Substitutions in a minibinder against a bacterial ASCH domain-containing protein

Target, ASCH domain-containing protein: MVAYNFKPQFAGPVERGEKTQTIRRTGKRRHARPGDTLQLYTGMRTKSCRLLALVKCSNTWAIEIRPDGRVYLDGELLNDVDQVQQLVQDDGFGDIPEFLWFFCPASEHFKGVLIKWEALDDA

Starting minibinder: QSEATRRARQIAAFVYNMLRLNPGDPDTERKIERLIRTLSGEAAAFARRKLRQFRRFRRRLERGEVSAD

Predicted starting complex, target first:
């Protein structure tokens, strides 16, 4: 079982099932693998901590996001504008500039994992 | 340079990258034009400049004046 925290702006969309993925930086902790149960929270480590959902990880991909807008999933460059727009929308951003600014704020490359989930009662 | 200008350069770079990856695809150009219509200020201006730059590159490519690389 793996826990992920969400900023308040994403809590509603996650709870309503509108946001079904998250992108997390590669780091010290193990990220979810397909089949893992995910505990999705807002306000972790605060008095207002709230469980948003229990879900099942369906897929993960290594992701790289470059400040010039190139996005790689498991080393494969996304070469279709619609693919990039769908990824951005699924991650809860309004448009591509907002997404790039969030992940590459100082013109740094972002490396991490894209984690997608589905409701537990799905087969 | 300001943060607004840096954001504008990021989306302009995205525009150019997508066009160069799909140089013979008119659907990509249509999608980029639609994206540009959602932009304002410097972002719109920089992205339009990149679209014009790509169109010049494509014409030269079609004439054999440059390589596709």
């Amino acid at each position: 079982m793996v826990a992920y925290n969400f900023k308040p702006q994403f809590a509603g969309p996650v709870e309503r099932g509108e946001k079904t993925q998250t992108i997390r930086r590669t780091g010290k902790r193990r990220h979810a693998r397909p089949g893992d149960t995910l505990q999705l929270y807002t306000g972790m480590r605060t008095k207002s901590c709230r469980l948003l959902a229990l879900v099942k990880c369906s897929n993960t991909w290594a992701i790289e996001i470059r400040p010039d807008g190139r996005v790689y999933l498991d080393g494969e460059l996304l070469n279709d504008v619609d693919q990039v727009q769908q990824l951005v929308q699924d991650d809860g951003f309004g448009d591509i500039p907002e997404f790039l600014w969030f992940f590459c704020p100082a013109s740094e490359h972002f490396k991490g994992v894209l984690i997608k989930w589905e409701a537990l009662d799905d087969a | 340079q300001s943060e607004a200008t840096r954001r504008a350069r990021q989306i302009a770079a995205f525009v150019y990258n997508m066009l160069r990856l799909n140089p013979g695809d008119p659907d990509t150009e249509r999608k980029i034009e639609r994206l540009i219509r959602t932009l304002s200020g410097e972002a719109a201006a920089f992205a339009r400049r990149k679209l014009r730059q790509f169109r010049r590159f494509r014409r030269r490519l079609e004439r054999g004046e440059v390589s596709a690389d």

All structures and binding effects here are computed estimates, and it would take experiments to confirm them.

1. K31->R, in the binder's second helix, comes out behind the starting design in the prediction. Lysine forms salt bridges with the target's D80 and D82 and packs against V81 and D82. Arginine keeps the packing and the D82 bridge but loses D80, so its broad, flat tip may fit this acidic spot less well despite the same charge.

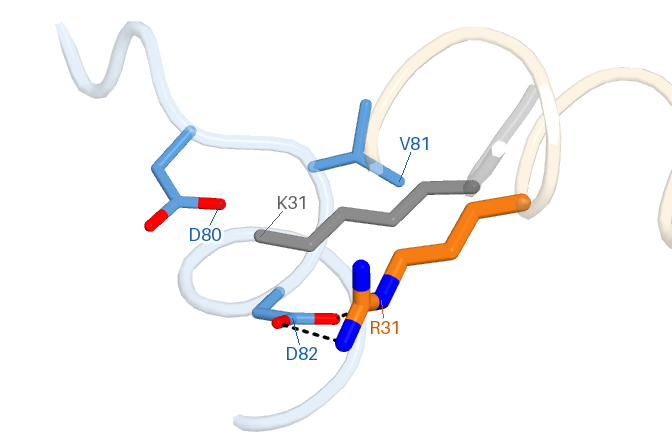
Binder K31->R beside target D80, V81 and D82, with the old side chain in gray, the new one in orange and target residues in blue. These views use one predicted model apiece and draw its polar contacts as dashes; the text goes by what most predictions agree on, which may be fewer bonds.

2. With Q10->N and L35->N, the mutant falls far behind in the prediction and cannot be placed reliably on the target. Binder Q10, in the first helix, hydrogen bonds to the backbone of target P67 and C104, which the shorter asparagine may not reach. Binder L35 only grazes target Q85, but a polar replacement could disturb the binder's own packing. Either could be responsible.

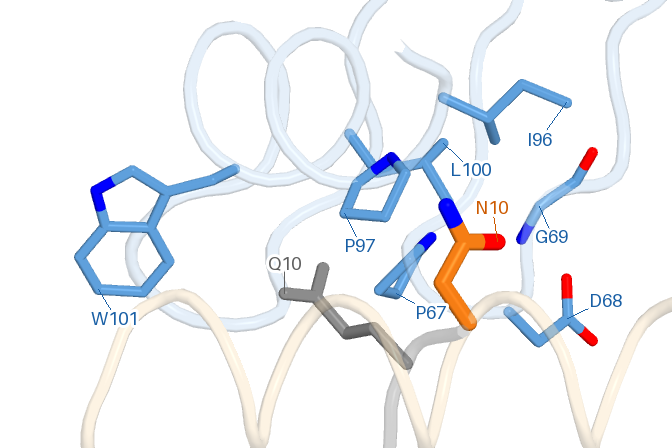
Q10->N overlaid on the earlier design's pose, near target P67, I96, P97, L100 and W101.

3. The prediction puts I11->V with K31->Y behind the starting design. Binder position 11 moves from target I96 and P97 to P97 and W101. Tyrosine cannot form the lysine's salt bridges, instead packing on target V81, Q85 and I96 and hydrogen bonding to Q85. The pose shifts: binder F14 trades target V84 for L100, while binder L21 and I32 lose their packing on target N79 and V81. The lost charge is a plausible cause, though it is not tested alone.

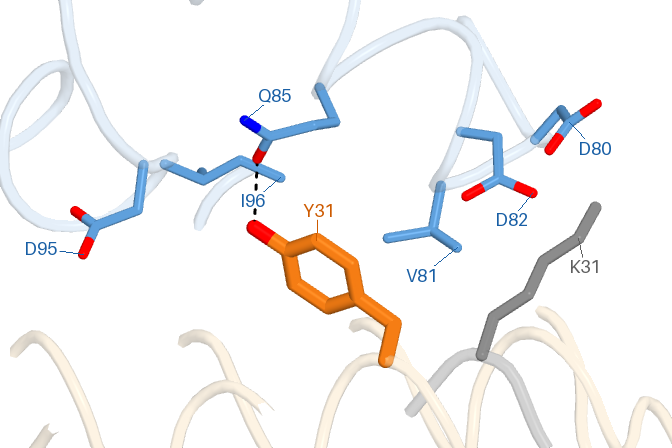
K31->Y near target D80, V81, D82, Q85 and I96.

4. R7->I together with K31->R lands far behind in the prediction, with no dependable pose. Binder R7, in the first helix, lies against target W101, and a short, branched isoleucine may cover that ring less well. K31->R alone costs less in mutant 1, which suggests that R7->I adds to the damage.

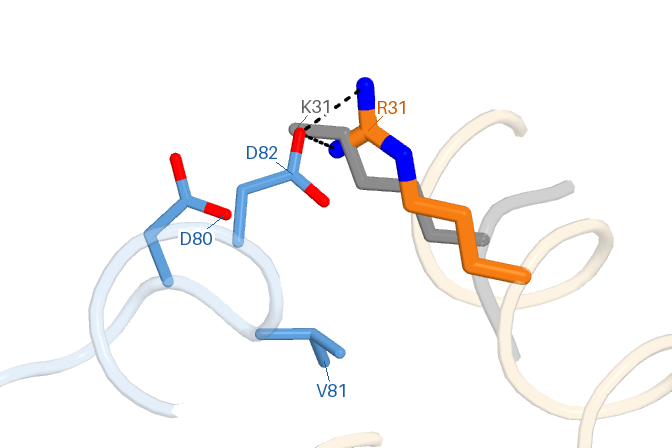
K31->R with target D80, V81 and D82.

5. E3->W plus I11->V comes out ahead in the prediction and becomes the best design so far. Tryptophan packs on target W101, as the glutamate does, while the smaller valine keeps target P97 and lets go of I96. Binder Q10 loses its hydrogen bond to target P67 but gains packing on L100 and W101. The first helix may sit more snugly, although neither substitution can be credited separately.

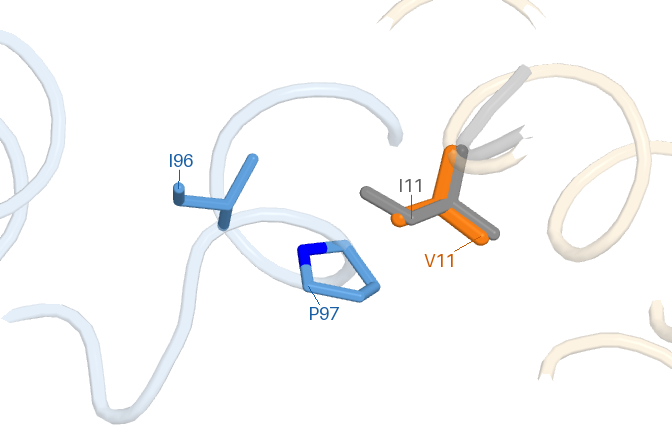
I11->V beside target I96 and P97.

6. Adding R7->V and L39->W leaves the mutant behind the best design so far in the prediction. Valine keeps the arginine's contact with target W101 and adds P97. In a binder loop, L39 only brushes target P97, whereas tryptophan packs on D95, I96 and P97. Binder R6, Q10 and L35 also pick up contacts, but Q10 leaves target L100 and W101, a loss that may outweigh the additions.

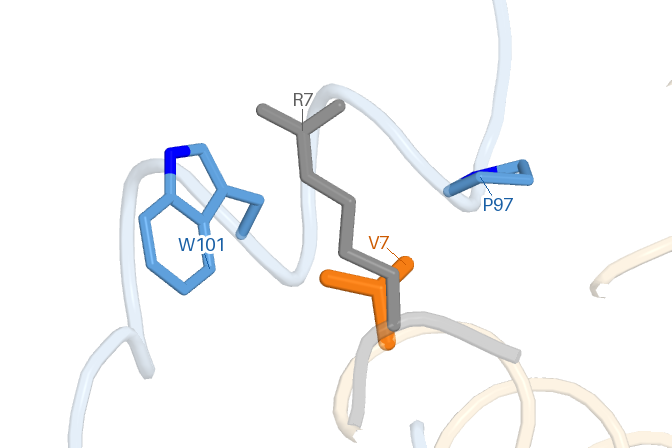
R7->V beside target P97 and W101.

7. F14->S with N22->S comes out far behind in the prediction, and its placement is uncertain. Binder F14, in the first helix, packs on target G69, V84 and I96 and shares a backbone hydrogen bond with D68. Binder N22, in the following loop, hydrogen bonds to the backbone of target N79. Serine is probably too small to fill the hydrophobic site at 14, and the change at 22 may also contribute.

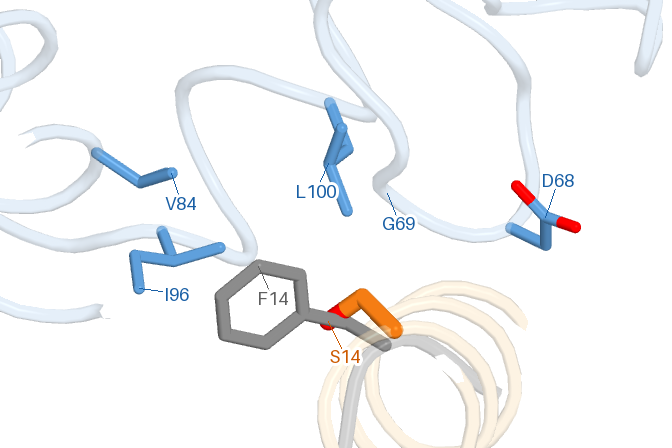
F14->S among target D68, G69, V84, I96 and L100.

8. On its own, F14->M drops far behind in the prediction. Methionine packs on target D68, I96, P97 and L100, but gives up G69, V84 and the backbone hydrogen bond to D68. Binder Q10 and K31 also lose packing on target W101 and V81, respectively. Hydrophobicity alone seems insufficient here, as a flexible chain does not reproduce the fit of a flat ring.

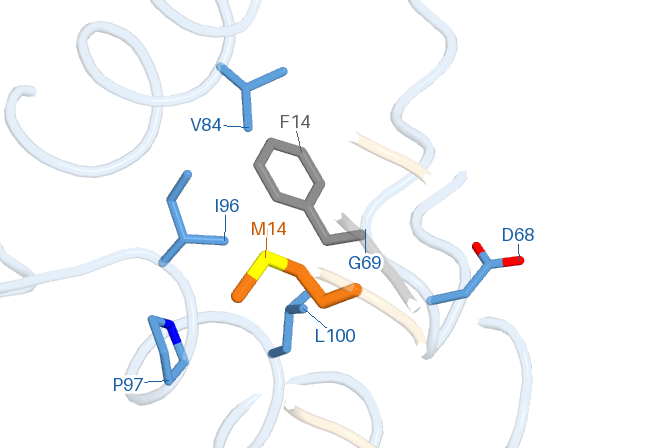
F14->M among target D68, G69, V84, I96, P97 and L100.

9. For R7->K and F14->N, the prediction is far behind the best design so far, with no trustworthy pose. Lysine keeps the charge at binder position 7 but lacks the flat arginine group that can lie against target W101. Asparagine puts a small polar group by target V84 and I96. Given mutant 8, losing the ring could be enough, so little can be said about the lysine.

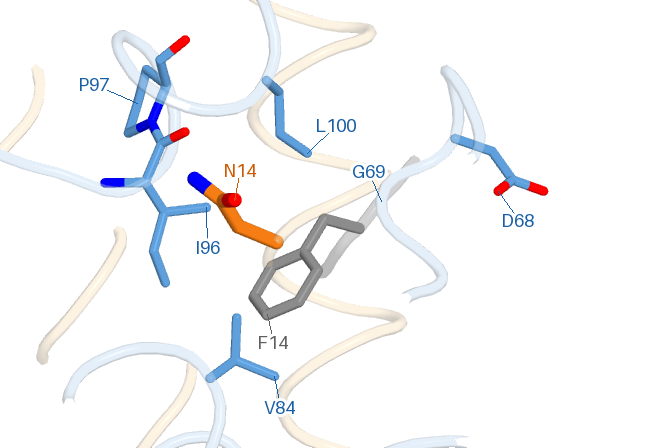
F14->N overlaid on the earlier design's pose, among target D68, G69, V84, I96 and L100.

10. M18->E and I32->L together finish far behind in the prediction, leaving the binding mode unresolved. Binder M18 and I32 pack on target V81 from different helices, with M18 also touching N79. Glutamate brings a negative charge to a hydrophobic contact near the target's acidic D80, which is likely unfavorable. The leucine's different branching may matter too.

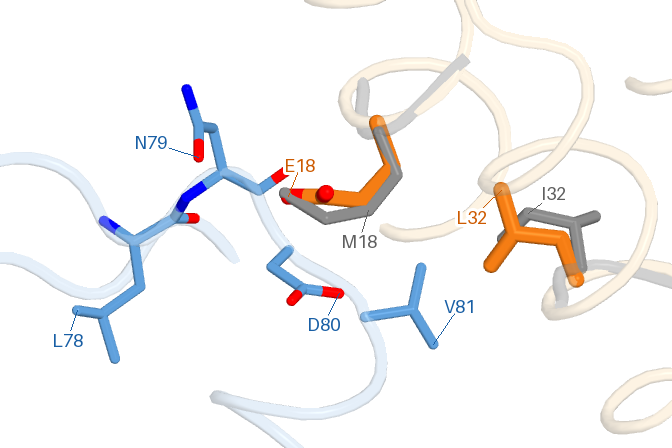
M18->E and I32->L overlaid on the earlier design's pose, beside target L78, N79, D80 and V81.

11. N22->W comes out far behind in the prediction. Tryptophan keeps the hydrogen bond to the backbone of target N79 and adds packing on that residue, while binder Q10 loses its packing on target W101. These contacts do not explain so large a drop, though a bulky ring might strain the binder's loop.

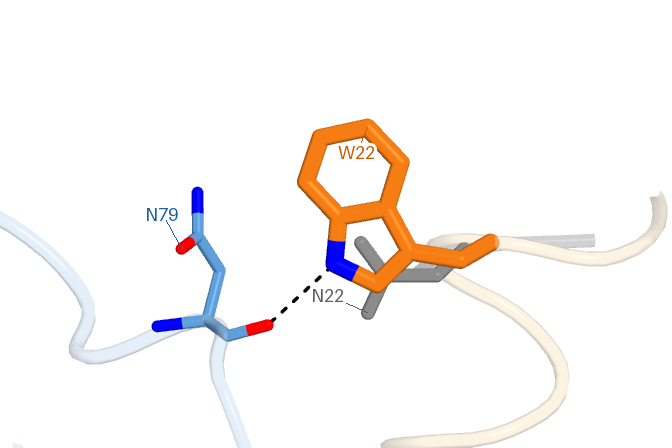
N22->W beside target N79.

12. The pair W3->E and A13->N moves ahead in the prediction, and this mutant is now the best design so far. Binder position 3 returns to glutamate and still packs on target W101, while asparagine packs on target D68 as the alanine does. A polar amide may suit that acidic neighbor, but the unchanged contacts do not show which substitution helps.

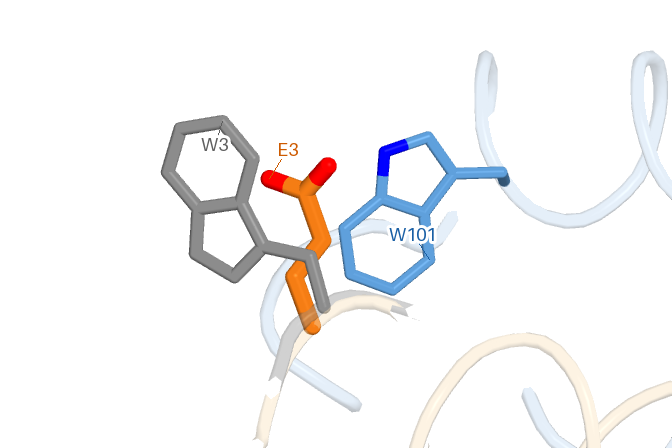
W3->E beside target W101.

13. Combining R7->E with N22->S puts the mutant far behind in the prediction, without a reliable pose. Glutamate reverses the charge at binder position 7, removing any attraction between a cation and the ring of target W101. Serine may fall short of the backbone of target N79. Neither is tested alone, so the cause stays open.

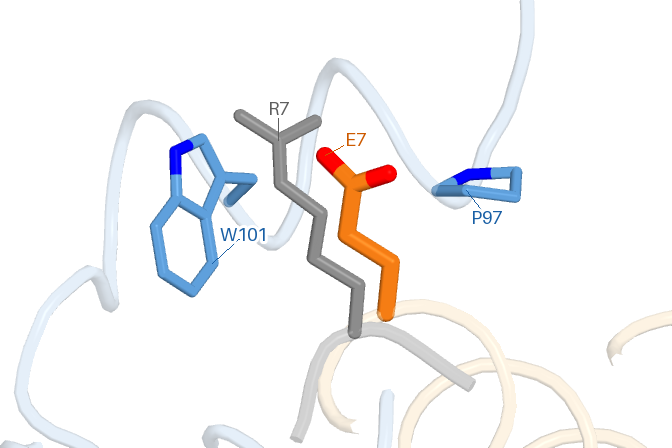
R7->E beside target P97 and W101.

14. A43->M, in the binder's third helix, comes out ahead in the prediction and is carried forward as the best design so far. Alanine has no lasting contact with the target, whereas methionine reaches target P97. The longer nonpolar side chain probably helps by covering more of the proline that binder V11 already touches.

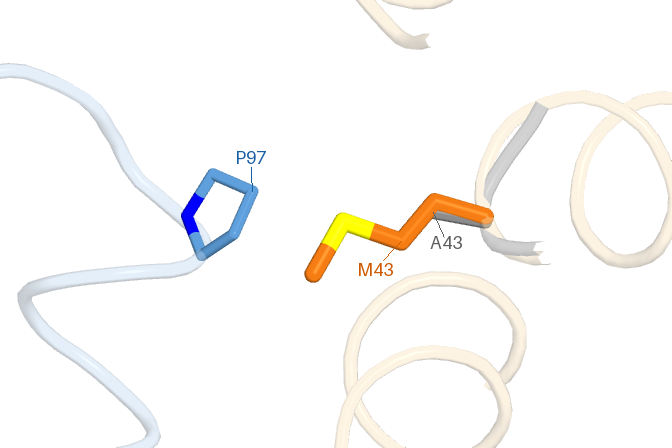
A43->M beside target P97.

15. With F14->L, the prediction places the mutant far behind. Leucine keeps the backbone hydrogen bond to target D68 and the packing on G69 and I96, but misses V84 and L100, which phenylalanine reaches in the best design so far. Binder N17 gains a hydrogen bond to target D68, while binder Q10 loses its contacts with target L100 and W101. The site appears to need the ring's full span.

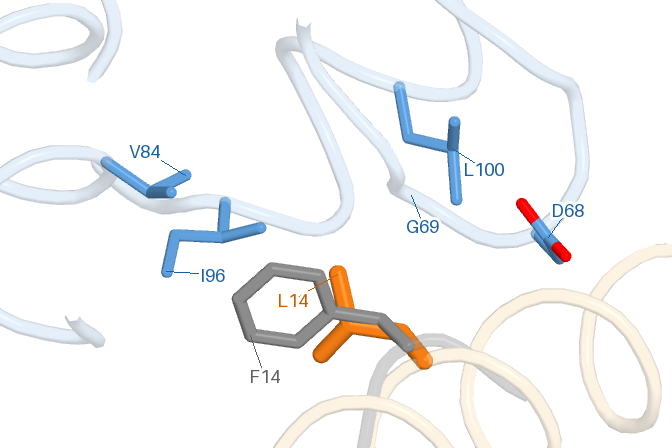
F14->L among target D68, G69, V84, I96 and L100.

16. V11->I with L35->F ends up behind in the prediction. Isoleucine adds target W101 to the valine's P97 contact, and phenylalanine reaches target I96 and P97, where leucine has no stable contact. Binder N17 and M18 gain contacts too. However, binder R6 leaves target W101, and binder Q10 loses its L100 packing and its hydrogen bond to the W101 backbone. The added bulk may nudge the first helix out of place.

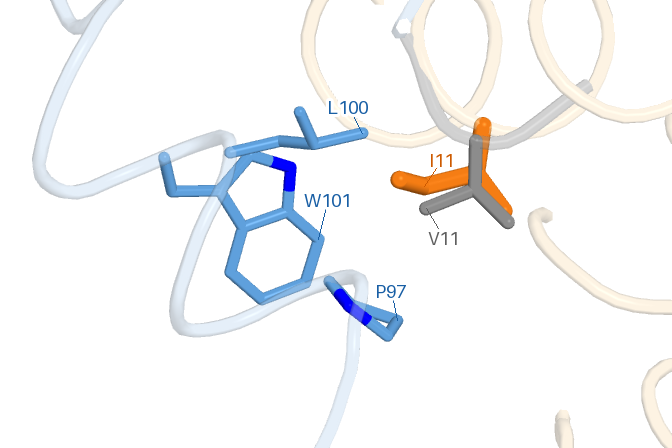
V11->I near target P97, L100 and W101.

17. I32->V comes out behind the best design so far in the prediction. Isoleucine packs on target V81, but valine, a carbon shorter, hardly reaches it. Binder Q10 also loses its hydrogen bond and packing with target W101, suggesting that a small gap here affects how the whole binder sits.

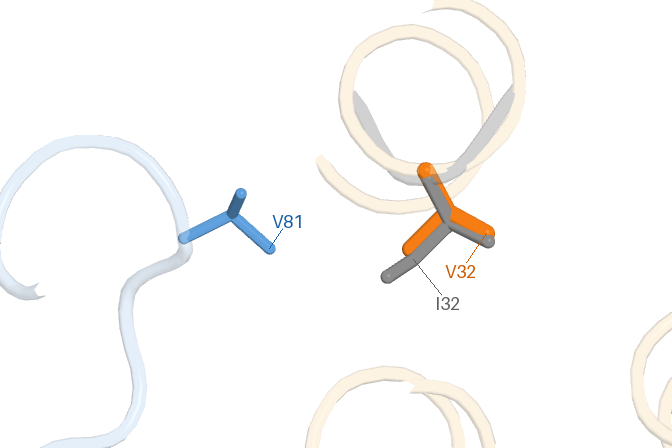
I32->V beside target V81.

The best design overall is mutant 14, which carries I11->V, A13->N and A43->M. It comes out far ahead of the start in the prediction, and its interface is modelled with confidence.

Final sequence: QSEATRRARQVANFVYNMLRLNPGDPDTERKIERLIRTLSGEMAAFARRKLRQFRRFRRRLERGEVSAD

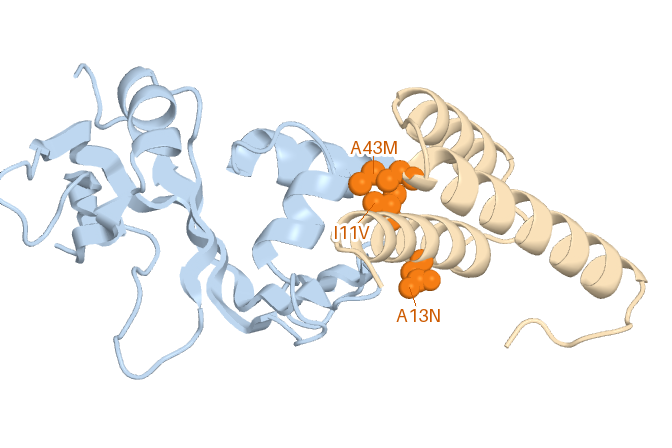
The whole final complex, with the target in pale blue, the binder in pale orange and side chains that differ from the start as orange spheres.

For this target, the predictions most clearly favor phenylalanine at binder position 14, spanning target G69, V84, I96 and L100. Nearby, they favor keeping binder Q10, which hydrogen bonds to the backbone of target P67, W101 and C104 and packs on L100 and W101. Target W101 is also covered by binder E3, R6 and R7, and target P97 suits the nonpolar V11 and M43. Binder N13 and N17 offer polar side chains beside target D68. Of these, only positions 14 and 43 are tested singly.

Around target N79 to D82, the favored design has hydrophobic M18 and I32 on target V81, L21 on target L77 and N79, and a compact N22 bonded to the N79 backbone. Positive charge meets the target's acids, with binder K31 bridging D80 and D82 and the untested R34 bridging D82.

The predictions argue against smaller or more flexible residues at binder position 14, tryptophan at 22, arginine at 31 and valine at 32. Less certainly, they discourage replacing binder R7, putting an acid at 18, or adding aromatics at 35 and 39. Extra contacts are no guarantee of better predicted binding, particularly when binder Q10 loses its hold on target L100 or W101.